A lone tyrosine stands out in a site otherwise rich in glutamates, on a DUF5405 domain-containing protein from Enterococcus. The binder facing this mostly helical surface is an antibody Fv. Every structure and binding outcome described here comes from computational prediction, and none has been measured.

Target sequence: MLNMRVLDYQITSDENSVSVNKARISEKNGKEVFSLVGHYPTLEMALRGVQKHYTLGEGTEIQTISDYRKALEKVHEAFQIELEEAE

Starting design: VH: QVQLQQSGPELVRPGVSVKISCKGSGHTSFLQFMHWVRQSHVKSLEWIGVIILNNGVANYNQRFKGKATMTVDKSSSTAYLELARLTSEDSAIYYCSRDDDEGVGGIAYWGQGTTLTVSS VL: DIMLTQSPLSLPVSLGDQASISCRSSQGLLAYNGNIYLEWYLQKPGQSPKLLIYKVSNRASGVPDRFSGSGSGTDFILKISRVEAEDLGVYYCFQRHRSSRTFGGGTKLEIK

The predicted pose of the binder on its target:
């Protein structure tokens, strides 16, 4: 059963799917809040979902395929750092 | 333009801890990776680890687990390397360094180095 | 961890010579996306390391075209077509593969 953090995303699983939620700190009360990103059949697909969501939603401006590839490359580098440390 | 300014030289006795700072300038809103690297007279460059400046998650060279602790303070744009239980073998120049801003394009930005001398 | 073995340890040259520096990895470095993350750095005396080459063969900004990188599998080479005095120092290869990141032992480029 998955229960992990990658960047500011929570990845959990149940018997049916892998769920990705984005965490942020509410300015109202300082507590963590979650927004659903999606449900995925596998961890691999969930991580691609995180990669896409982070790349397209984090204030980056993607104007070319090259920009997109560079951003995906950065997110994958973060995964290598995070998953090695995941405990 | 990215510039990395490290804290000054340290002369300390064995057995204590030291905390080296690395203050960054230049902004980016995307993922930033800060590396720590040391260079002793006896050994060449040794990679200590990398920290994601965005969230403070760190990955360490196995040889430095228990010796080194990397942290980041986003409010001051400052990264820290703490070294514990120092011995004379920890005497070295310590560099902070940061990956290029575009893709995974190498470690493009380097601090000036902080000399650590551990002597009795 | 992945070991990088550089050769030679010291490379004496005359100015204007071609120089070749080898870096061999203990395993293949091909990544998920088809890239190889193998980098070259120069450290001149009294200075911080400086990035020369990334992804095997791409020159970093401001690096003269007399520097070139190549290689595949486990064998990588940095070439300098005509050595200048400013090229003297210690050259390091560096790899990123999965979670492993390591430097080679260095190659000192020096005048004969």
């Amino acid at each position: 059963m998955l229960n992990m953090r990658v960047l500011d995303y929570q990845i959990t699983s149940d018997e049916n799917s892998v769920s990705v939620n984005k965490a942020r700190i509410s300015e109202k009360n300082g507590k963590e809040v979650f927004s659903l990103v999606g449900h995925y059949p596998t961890l691999e697909m969930a991580l691609r979902g995180v990669q896409k969501h982070y790349t397209l939603g984090e204030g980056t401006e993607i104007q070319t395929i090259s920009d997109y590839r560079k951003a995906l490359e950065k997110v994958h580098e973060a995964f290598q750092i995070e998953l090695e440390e995941a405990e | 333009q990215v510039q990395l300014q490290q804290s000054g030289p340290e002369l300390v006795r064995p057995g204590v801890s030291v905390k080296i700072s690395c203050k960054g300038s230049g902004h980016t809103s995307f993922l930033q990776f800060m590396h720590w690297v040391r260079q002793s007279h006896v050994k060449s460059l040794e990679w200590i680890g990398v920290i994601i400046l965005n969230n403070g998650v760190a990955n360490y060279n196995q040889r430095f687990k228990g010796k080194a602790t990397m942290t980041v303070d986003k409010s001051s744009s400052t990264a820290y390397l703490e070294l514990a239980r120092l011995t004379s073998e920890d005497s070295a120049i310590y560099y902070c360094s940061r990956d290029d801003d575009e893709g995974v394009g190498g470690i493009a930005y380097w601090g000036q180095g902080t000399t650590l001398t551990v002597s009795s | 961890d992945i070991m990088l073995t550089q050769s030679p340890l010291s490379l004496p040259v005359s100015l204007g010579d071609q120089a070749s520096i080898s870096c061999r990895s203990s395993q293949g470095l091909l990544a998920y996306n088809g890239n190889i993350y193998l980098e070259w750095y120069l450290q001149k005396p009294g200075q911080s390391p400086k990035l020369l080459i990334y992804k095997v063969s791409n020159r970093a900004s401001g690096v003269p075209d007399r520097f070139s990188g190549s290689g595949s599998g486990t064998d990588f080479i940095l070439k300098i077509s005509r050595v200048e005095a400013e090229d003297l120092g210690v050259y390091y290869c560096f790899q990123r593969h999965r979670s492993s990141r390591t430097f080679g032992g260095g190659t000192k480029l020096e005048i004969k």

Binder residues are marked HC or LC, for heavy or light chain, and numbered sequentially along each chain. Unmarked residues belong to the target. That tyrosine is Y54, and the Fv meets both it and a helix running through K70, E73, K74, E77, I81 and E82. Each mutant is built on, and compared with, the working design, meaning the best one so far.

Q: What happens when HC S29L and HC L31V in CDR-H1 are combined with HC D100P and HC E102Q in CDR-H3?

A: The mutant is predicted to destabilize the complex. HC L31 lies against Y54, K74, V75 and A78, whereas the shorter valine keeps only Y54. Glutamine at HC 102 still touches K70 but lacks the charge for a salt bridge. The proline preserves a backbone hydrogen bond to K74, and HC L29 only grazes the target. Elsewhere, LC R96 loses its salt bridge with E77. No single mutation can be blamed.

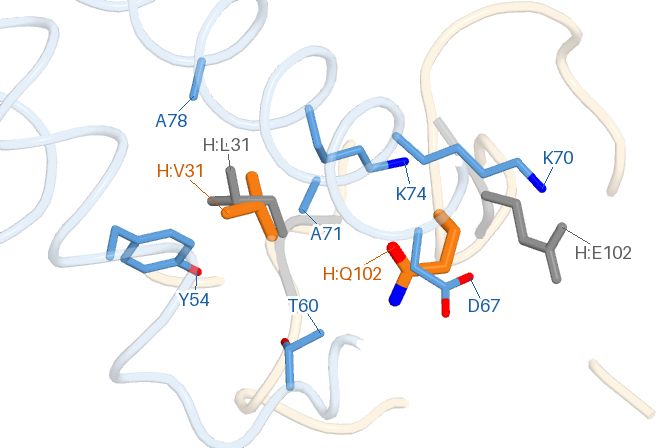
HC L31V and HC E102Q near Y54, K70 and K74, with old side chains in gray, new ones in orange and target residues in blue. In every panel, a dashed line is a polar contact in that particular model; the text follows the consensus of the predictions, so the two can differ.

Q: How does LC Y32P, in CDR-L1, fare?

A: Predicted stability is essentially unchanged, and the working design stays. The tyrosine rests on H76, while proline makes no lasting contact. Nearby, LC N35 gains a hydrogen bond to E73. Either the ring contributes little or the new bond makes up for it.

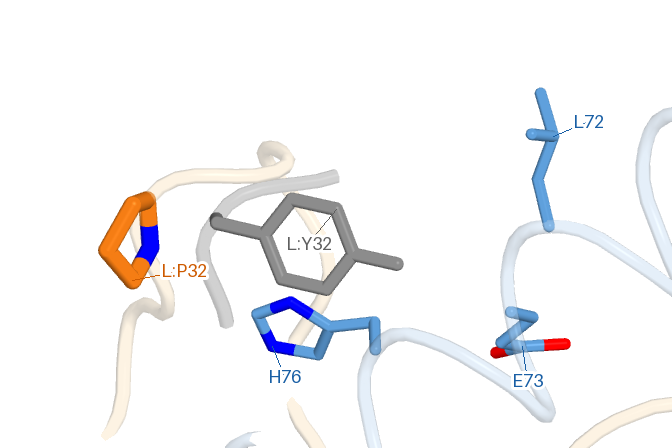
LC Y32P with L72, E73 and H76.

Q: What about LC S99A, which removes a hydroxyl from CDR-L3?

A: This mutation is predicted to stabilize the complex, and it enters the working design. Alanine gives up the serine's hydrogen bond to E84 but still sits against that residue. HC N59 gains hydrogen bonds to the backbone of E84 and A86, and HC W47 meets A86, although HC G103 loses its backbone bond to K74. Perhaps the target's tail settles more comfortably without the hydroxyl.

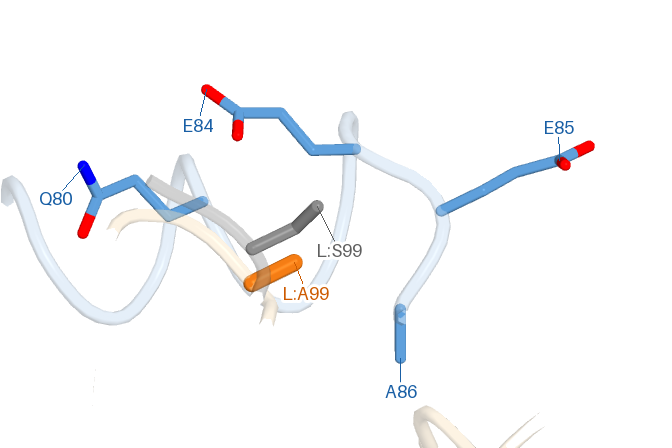
LC S99A beside Q80, E84, E85 and A86.

Q: Suppose we make HC S29N and HC F30I in CDR-H1, along with LC Y37N in CDR-L1 and LC R98F in CDR-L3?

A: Together they are predicted to destabilize the complex strongly. The ring of HC F30 spans Y54, T60, A71, K74 and V75, but isoleucine merely brushes Y54. LC 37 loses its hydrogen bond and packing with E73, and LC 98 trades a salt bridge with E84 for a glancing touch on Q80. A new backbone bond from HC N29 to Y54 seems little compensation for these combined losses.

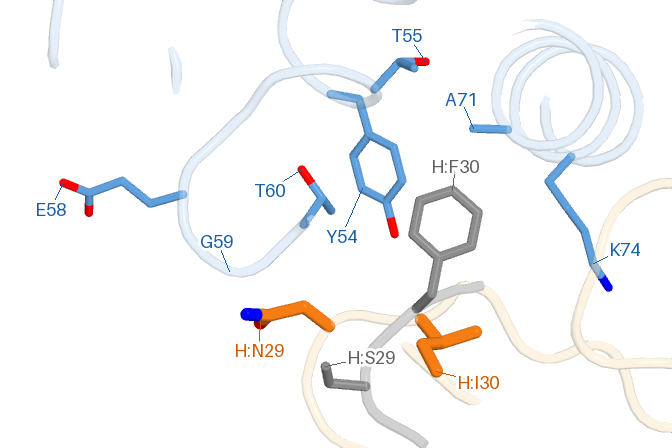
HC F30I and HC S29N near Y54, T60, A71 and K74.

Q: What does HC F30G do on its own?

A: It is predicted to destabilize the complex. Without a side chain, the position leaves the patch around Y54, A71 and V75 and only skims E58. HC G103 regains its bond to K74, while HC W47 leaves A86. The likely cost is the nonpolar surface that the ring buries.

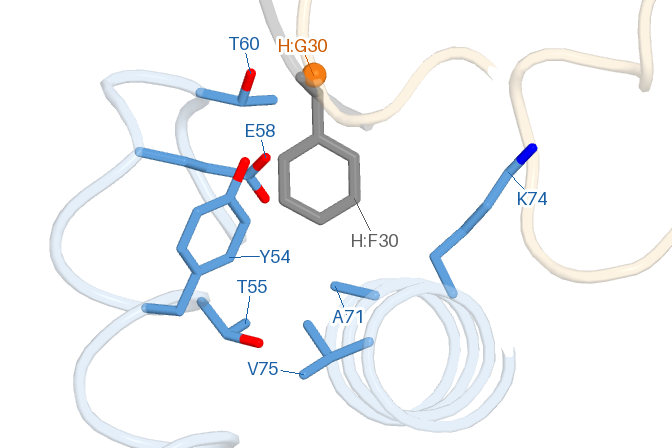
HC F30G with Y54, T60, A71, K74 and V75.

Q: In CDR-H2, what is the effect of HC N55I?

A: A large destabilization is predicted, and the mutant cannot be placed reliably on the target. The asparagine donates a hydrogen bond to E82. Isoleucine is similar in size but cannot do so, and it would plausibly leave a carboxylate facing a greasy surface. Without a trustworthy structure, that remains an inference.

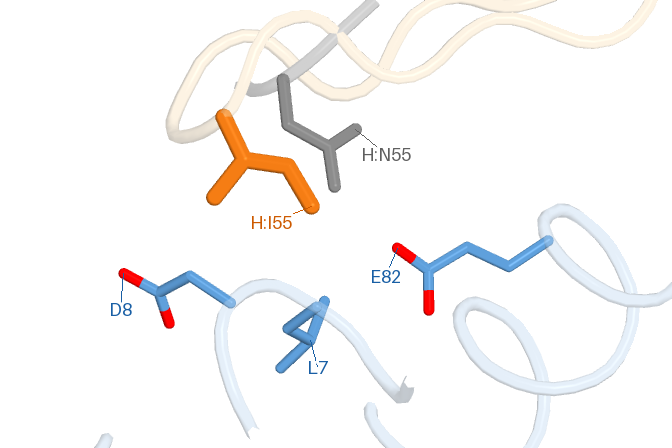
HC N55I near L7, D8 and E82.

Q: And if HC L31V is made by itself?

A: The complex is predicted to be sharply destabilized. Valine keeps Y54 and picks up L7, but lets go of K74 and V75. Farther away, HC W47 loses A86 and HC N59 no longer packs against I81. Leucine's extra length probably lets it reach from Y54 across to the helix.

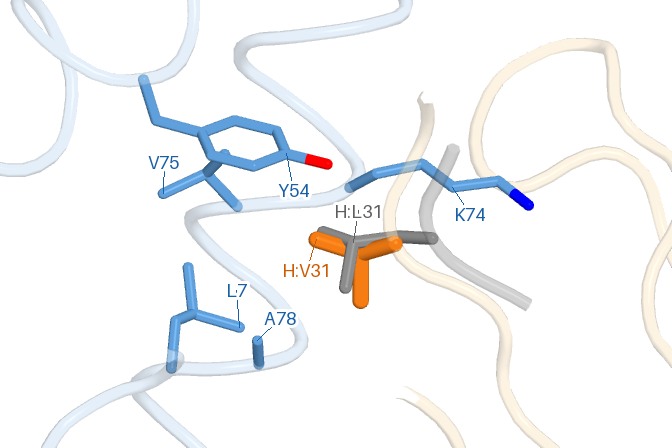
HC L31V among L7, Y54, K74, V75 and A78.

Q: What follows from HC I52D in CDR-H2, plus LC R96G, LC R98N and LC A99I in CDR-L3?

A: This set is predicted to destabilize the complex severely, and no dependable binding arrangement emerges. In the working design, HC I52 covers A78, I81 and E82, LC R96 pairs with E77, LC R98 pairs with E84, and LC A99 nestles against E84. Removing positive charges and adding a negative one probably suits this acidic surface poorly, and isoleucine may crowd the tail. The individual effects cannot be separated.

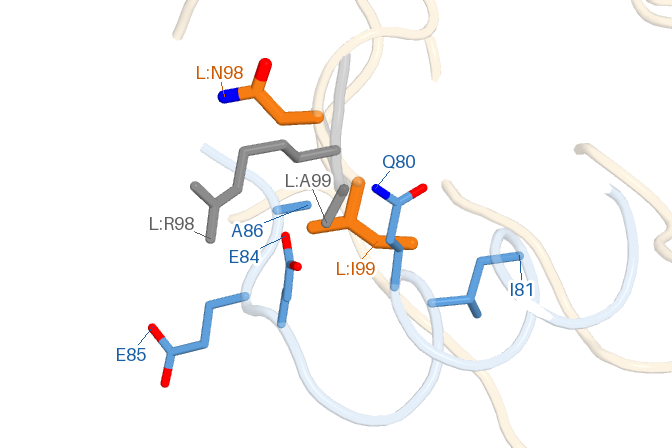
LC A99I and LC R98N, laid onto the earlier design's pose, with Q80, I81, E84 and A86.

Q: How do HC F33L, HC N55S, LC K55R and LC R101W behave together?

A: They are predicted to destabilize the complex greatly, leaving its geometry uncertain. HC F33, in CDR-H1, lies along K74, E77, A78 and I81, and leucine offers less surface. Serine may be too short to replace the bond from HC N55 to E82. In CDR-L2, arginine keeps the charge with which LC K55 pairs with E73, but in CDR-L3, tryptophan cannot reproduce the salt bridge from LC R101 to E77. Any of these could contribute.

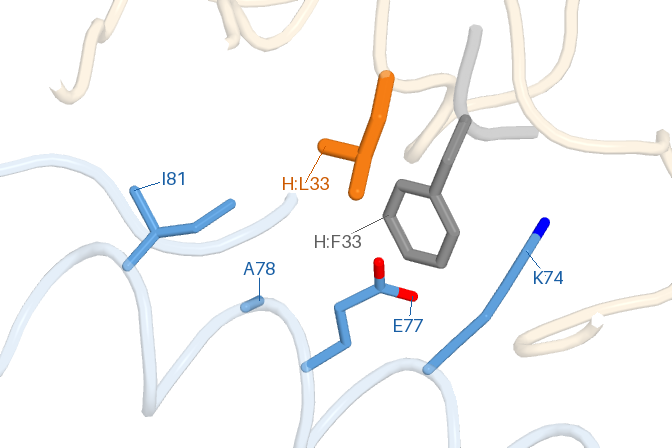
HC F33L with K74, E77, A78 and I81.

Q: What do we get from HC I52V, HC E102D, LC Y32F and LC H97Y?

A: The combination is predicted to stabilize the complex, and all four mutations join the working design. HC E102 by now only grazes K70, whereas the shorter aspartate packs against it and forms a salt bridge. HC V52 keeps I81 and E82 while releasing A78. The ring at LC 32 shifts from H76 to E44, and LC 97 makes no stable contact before or after. HC G103 regains its bond to K74, though some contacts with A86 and E87 go. The salt bridge is a plausible contributor, but no mutant isolates it.

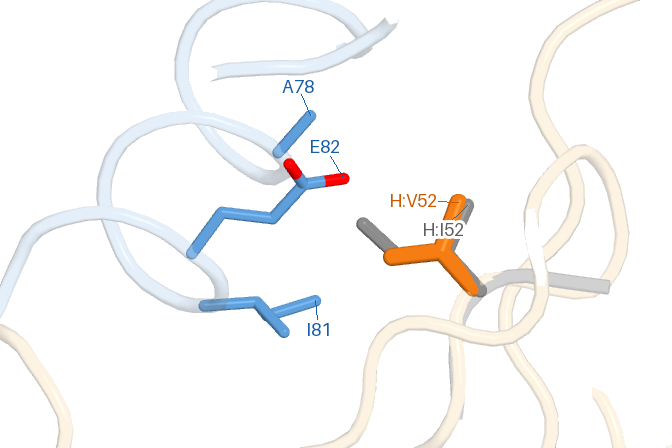
HC I52V beside A78, I81 and E82.

Q: What does one more carbon do in CDR-H3, with HC V104I?

A: It is predicted to destabilize the complex. Isoleucine retains the valine's backbone bond to E73 and its packing on E73 and E77, and it adds K74. However, HC G103 loses its bond to K74 and HC V52 slips off E82. The extra bulk may nudge the helix out of its fit.

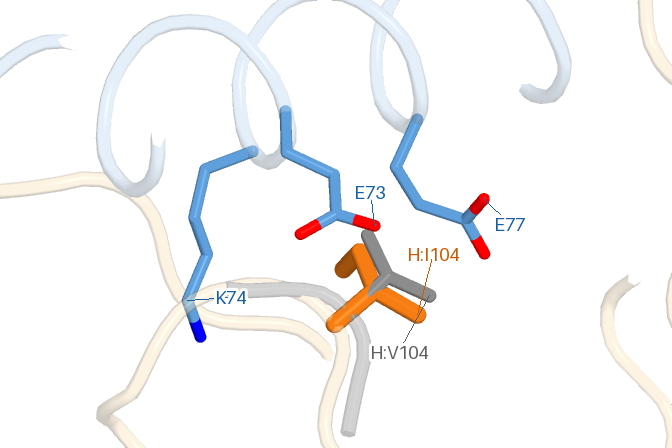
HC V104I against E73, K74 and E77.

Q: How does HC L31I, a change of shape at constant size, compare?

A: Here too the prediction is a less stable complex. Isoleucine keeps Y54, K74 and V75 and adds L7, while HC V52 loses I81. The local contacts do not explain the result. Both valine and isoleucine branch next to the backbone, so that shape may suit this position less well than leucine's.

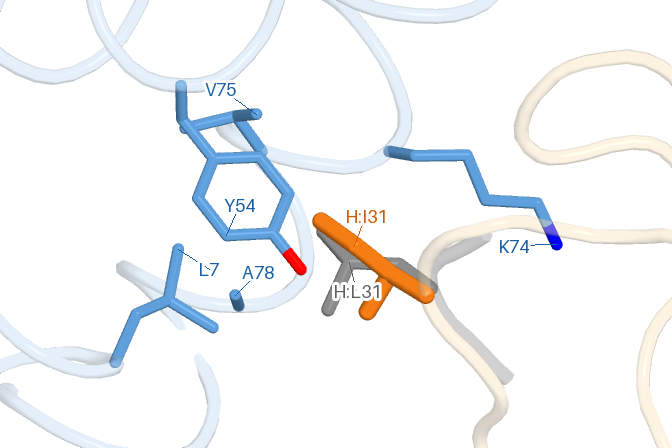
HC L31I among L7, Y54, K74, V75 and A78.

Q: What changes with LC R101Y?

A: The mutation is predicted to destabilize the complex by a wide margin. A salt bridge with E77 becomes a hydrogen bond from a neutral side chain. Some packing appears elsewhere, on A78, Q80 and E84, but HC V52 and HC N55 both lose E82, and HC N59 loses its bond to the I81 backbone. E77 appears to need a charged partner here, perhaps because the like-charged HC D99 sits close to it.

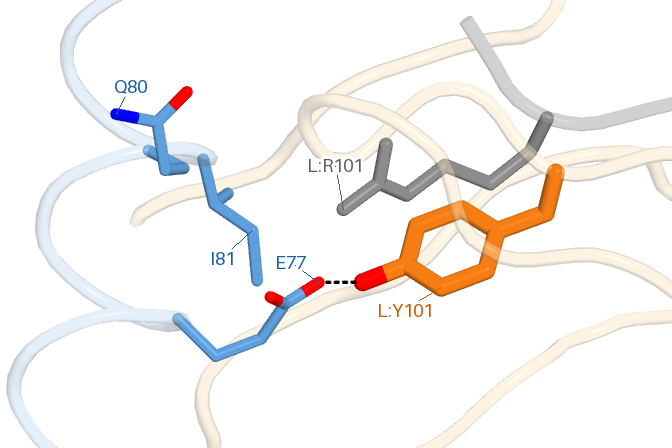
LC R101Y with E77, Q80 and I81.

Q: What if CDR-H2 gains a positive charge through HC V57K?

A: The predicted stability of the complex holds about level, so the mutation is not kept. Lysine packs on E82 as valine does and adds a salt bridge. The attraction may be offset by the cost of ordering a flexible side chain and stripping water from both charges.

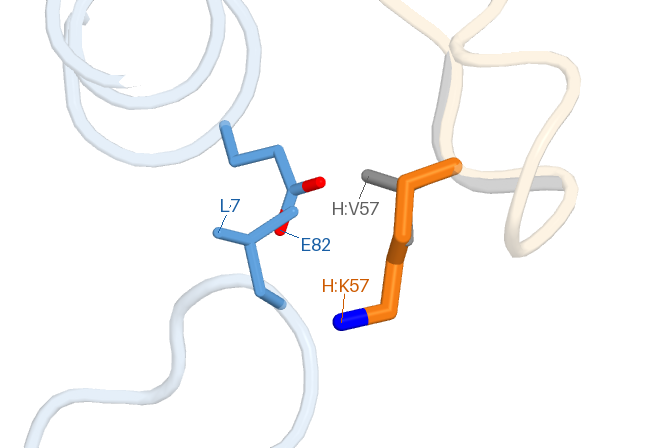
HC V57K near L7 and E82.

Q: Where do HC F33Y, HC D99N, HC D102E and LC F32S lead?

A: They are predicted to destabilize the complex heavily, with no credible placement on the target. Tyrosine adds a hydroxyl where HC F33 lies on the helix, glutamate lengthens the partner of K70, and serine removes the ring that touches E44. Asparagine at HC 99, in CDR-H3, should ease the repulsion with E77, but any benefit is hidden within the group.

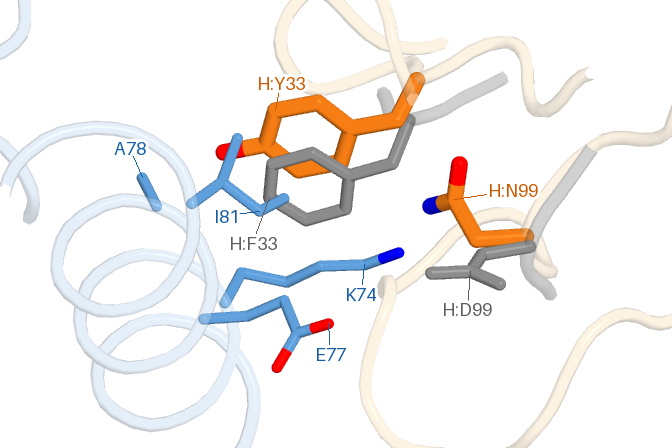
HC F33Y and HC D99N, overlaid on the earlier design's pose, with K74, E77, A78 and I81.

Q: And HC F30L, HC D99N, HC D102V and LC K55R?

A: Once more a large destabilization is predicted, and the binding geometry is unresolved. Leucine replaces the ring on Y54, T60, A71 and K74, and valine cannot form a salt bridge with K70. Arginine reshapes the partner of E73, while asparagine neutralizes the charge near E77. Neither HC D99N nor LC K55R is ever tested alone, so their own effects remain unknown.

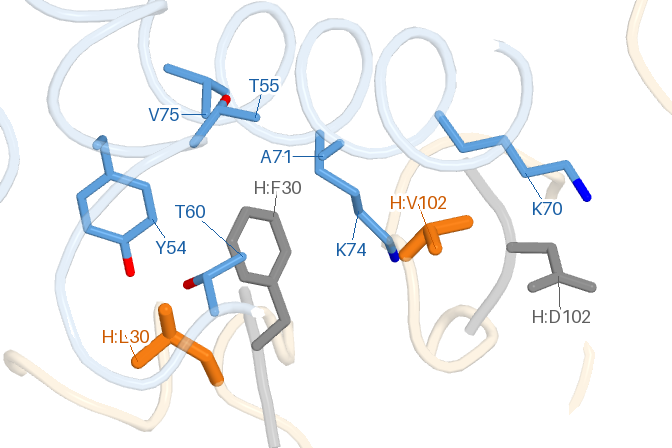
HC F30L and HC D102V, superimposed on the earlier design's pose, with Y54, T60, K70, A71 and K74.

The best design overall carries LC S99A together with HC I52V, HC E102D, LC Y32F and LC H97Y. It is predicted to form a much more stable complex than the starting design, with moderate confidence in the modelled interface.

Final design: VH: QVQLQQSGPELVRPGVSVKISCKGSGHTSFLQFMHWVRQSHVKSLEWIGVIVLNNGVANYNQRFKGKATMTVDKSSSTAYLELARLTSEDSAIYYCSRDDDDGVGGIAYWGQGTTLTVSS VL: DIMLTQSPLSLPVSLGDQASISCRSSQGLLAFNGNIYLEWYLQKPGQSPKLLIYKVSNRASGVPDRFSGSGSGTDFILKISRVEAEDLGVYYCFQRYRASRTFGGGTKLEIK

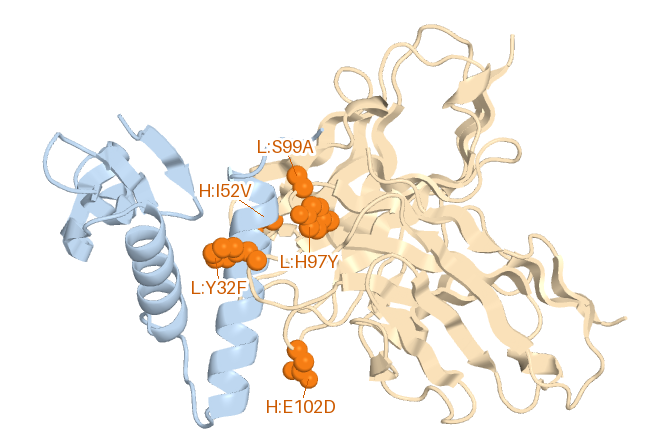
The whole final complex, with the target in pale blue, the binder in pale orange and side chains that differ from the start as orange spheres.

What does this target want from a binder? The predictions favor nonpolar cover for the patch around Y54, K74 and V75, with phenylalanine at HC 30 and leucine at HC 31. Along the helix, they favor a hydrogen-bond donor at HC 55 for E82, arginine at LC 101 for E77 and a compact valine at HC 104. Beside E84, alanine at LC 99 does better than serine.

The best design also has HC F33 and HC V52 over I81, HC D102 paired with K70, LC Y37 and LC K55 at E73, LC R96 at E77 and LC R98 at E84. These are changed only in groups, so the case for each is less direct.

The predictions argue against stripping the ring from HC 30, placing valine or isoleucine at HC 31, enlarging HC 104, or giving E77 and E82 uncharged and nonpolar partners, respectively, in place of LC R101 and HC N55. LC 32 and HC 57 appear more tolerant, and an added contact, even a salt bridge, does not by itself bring a predicted gain.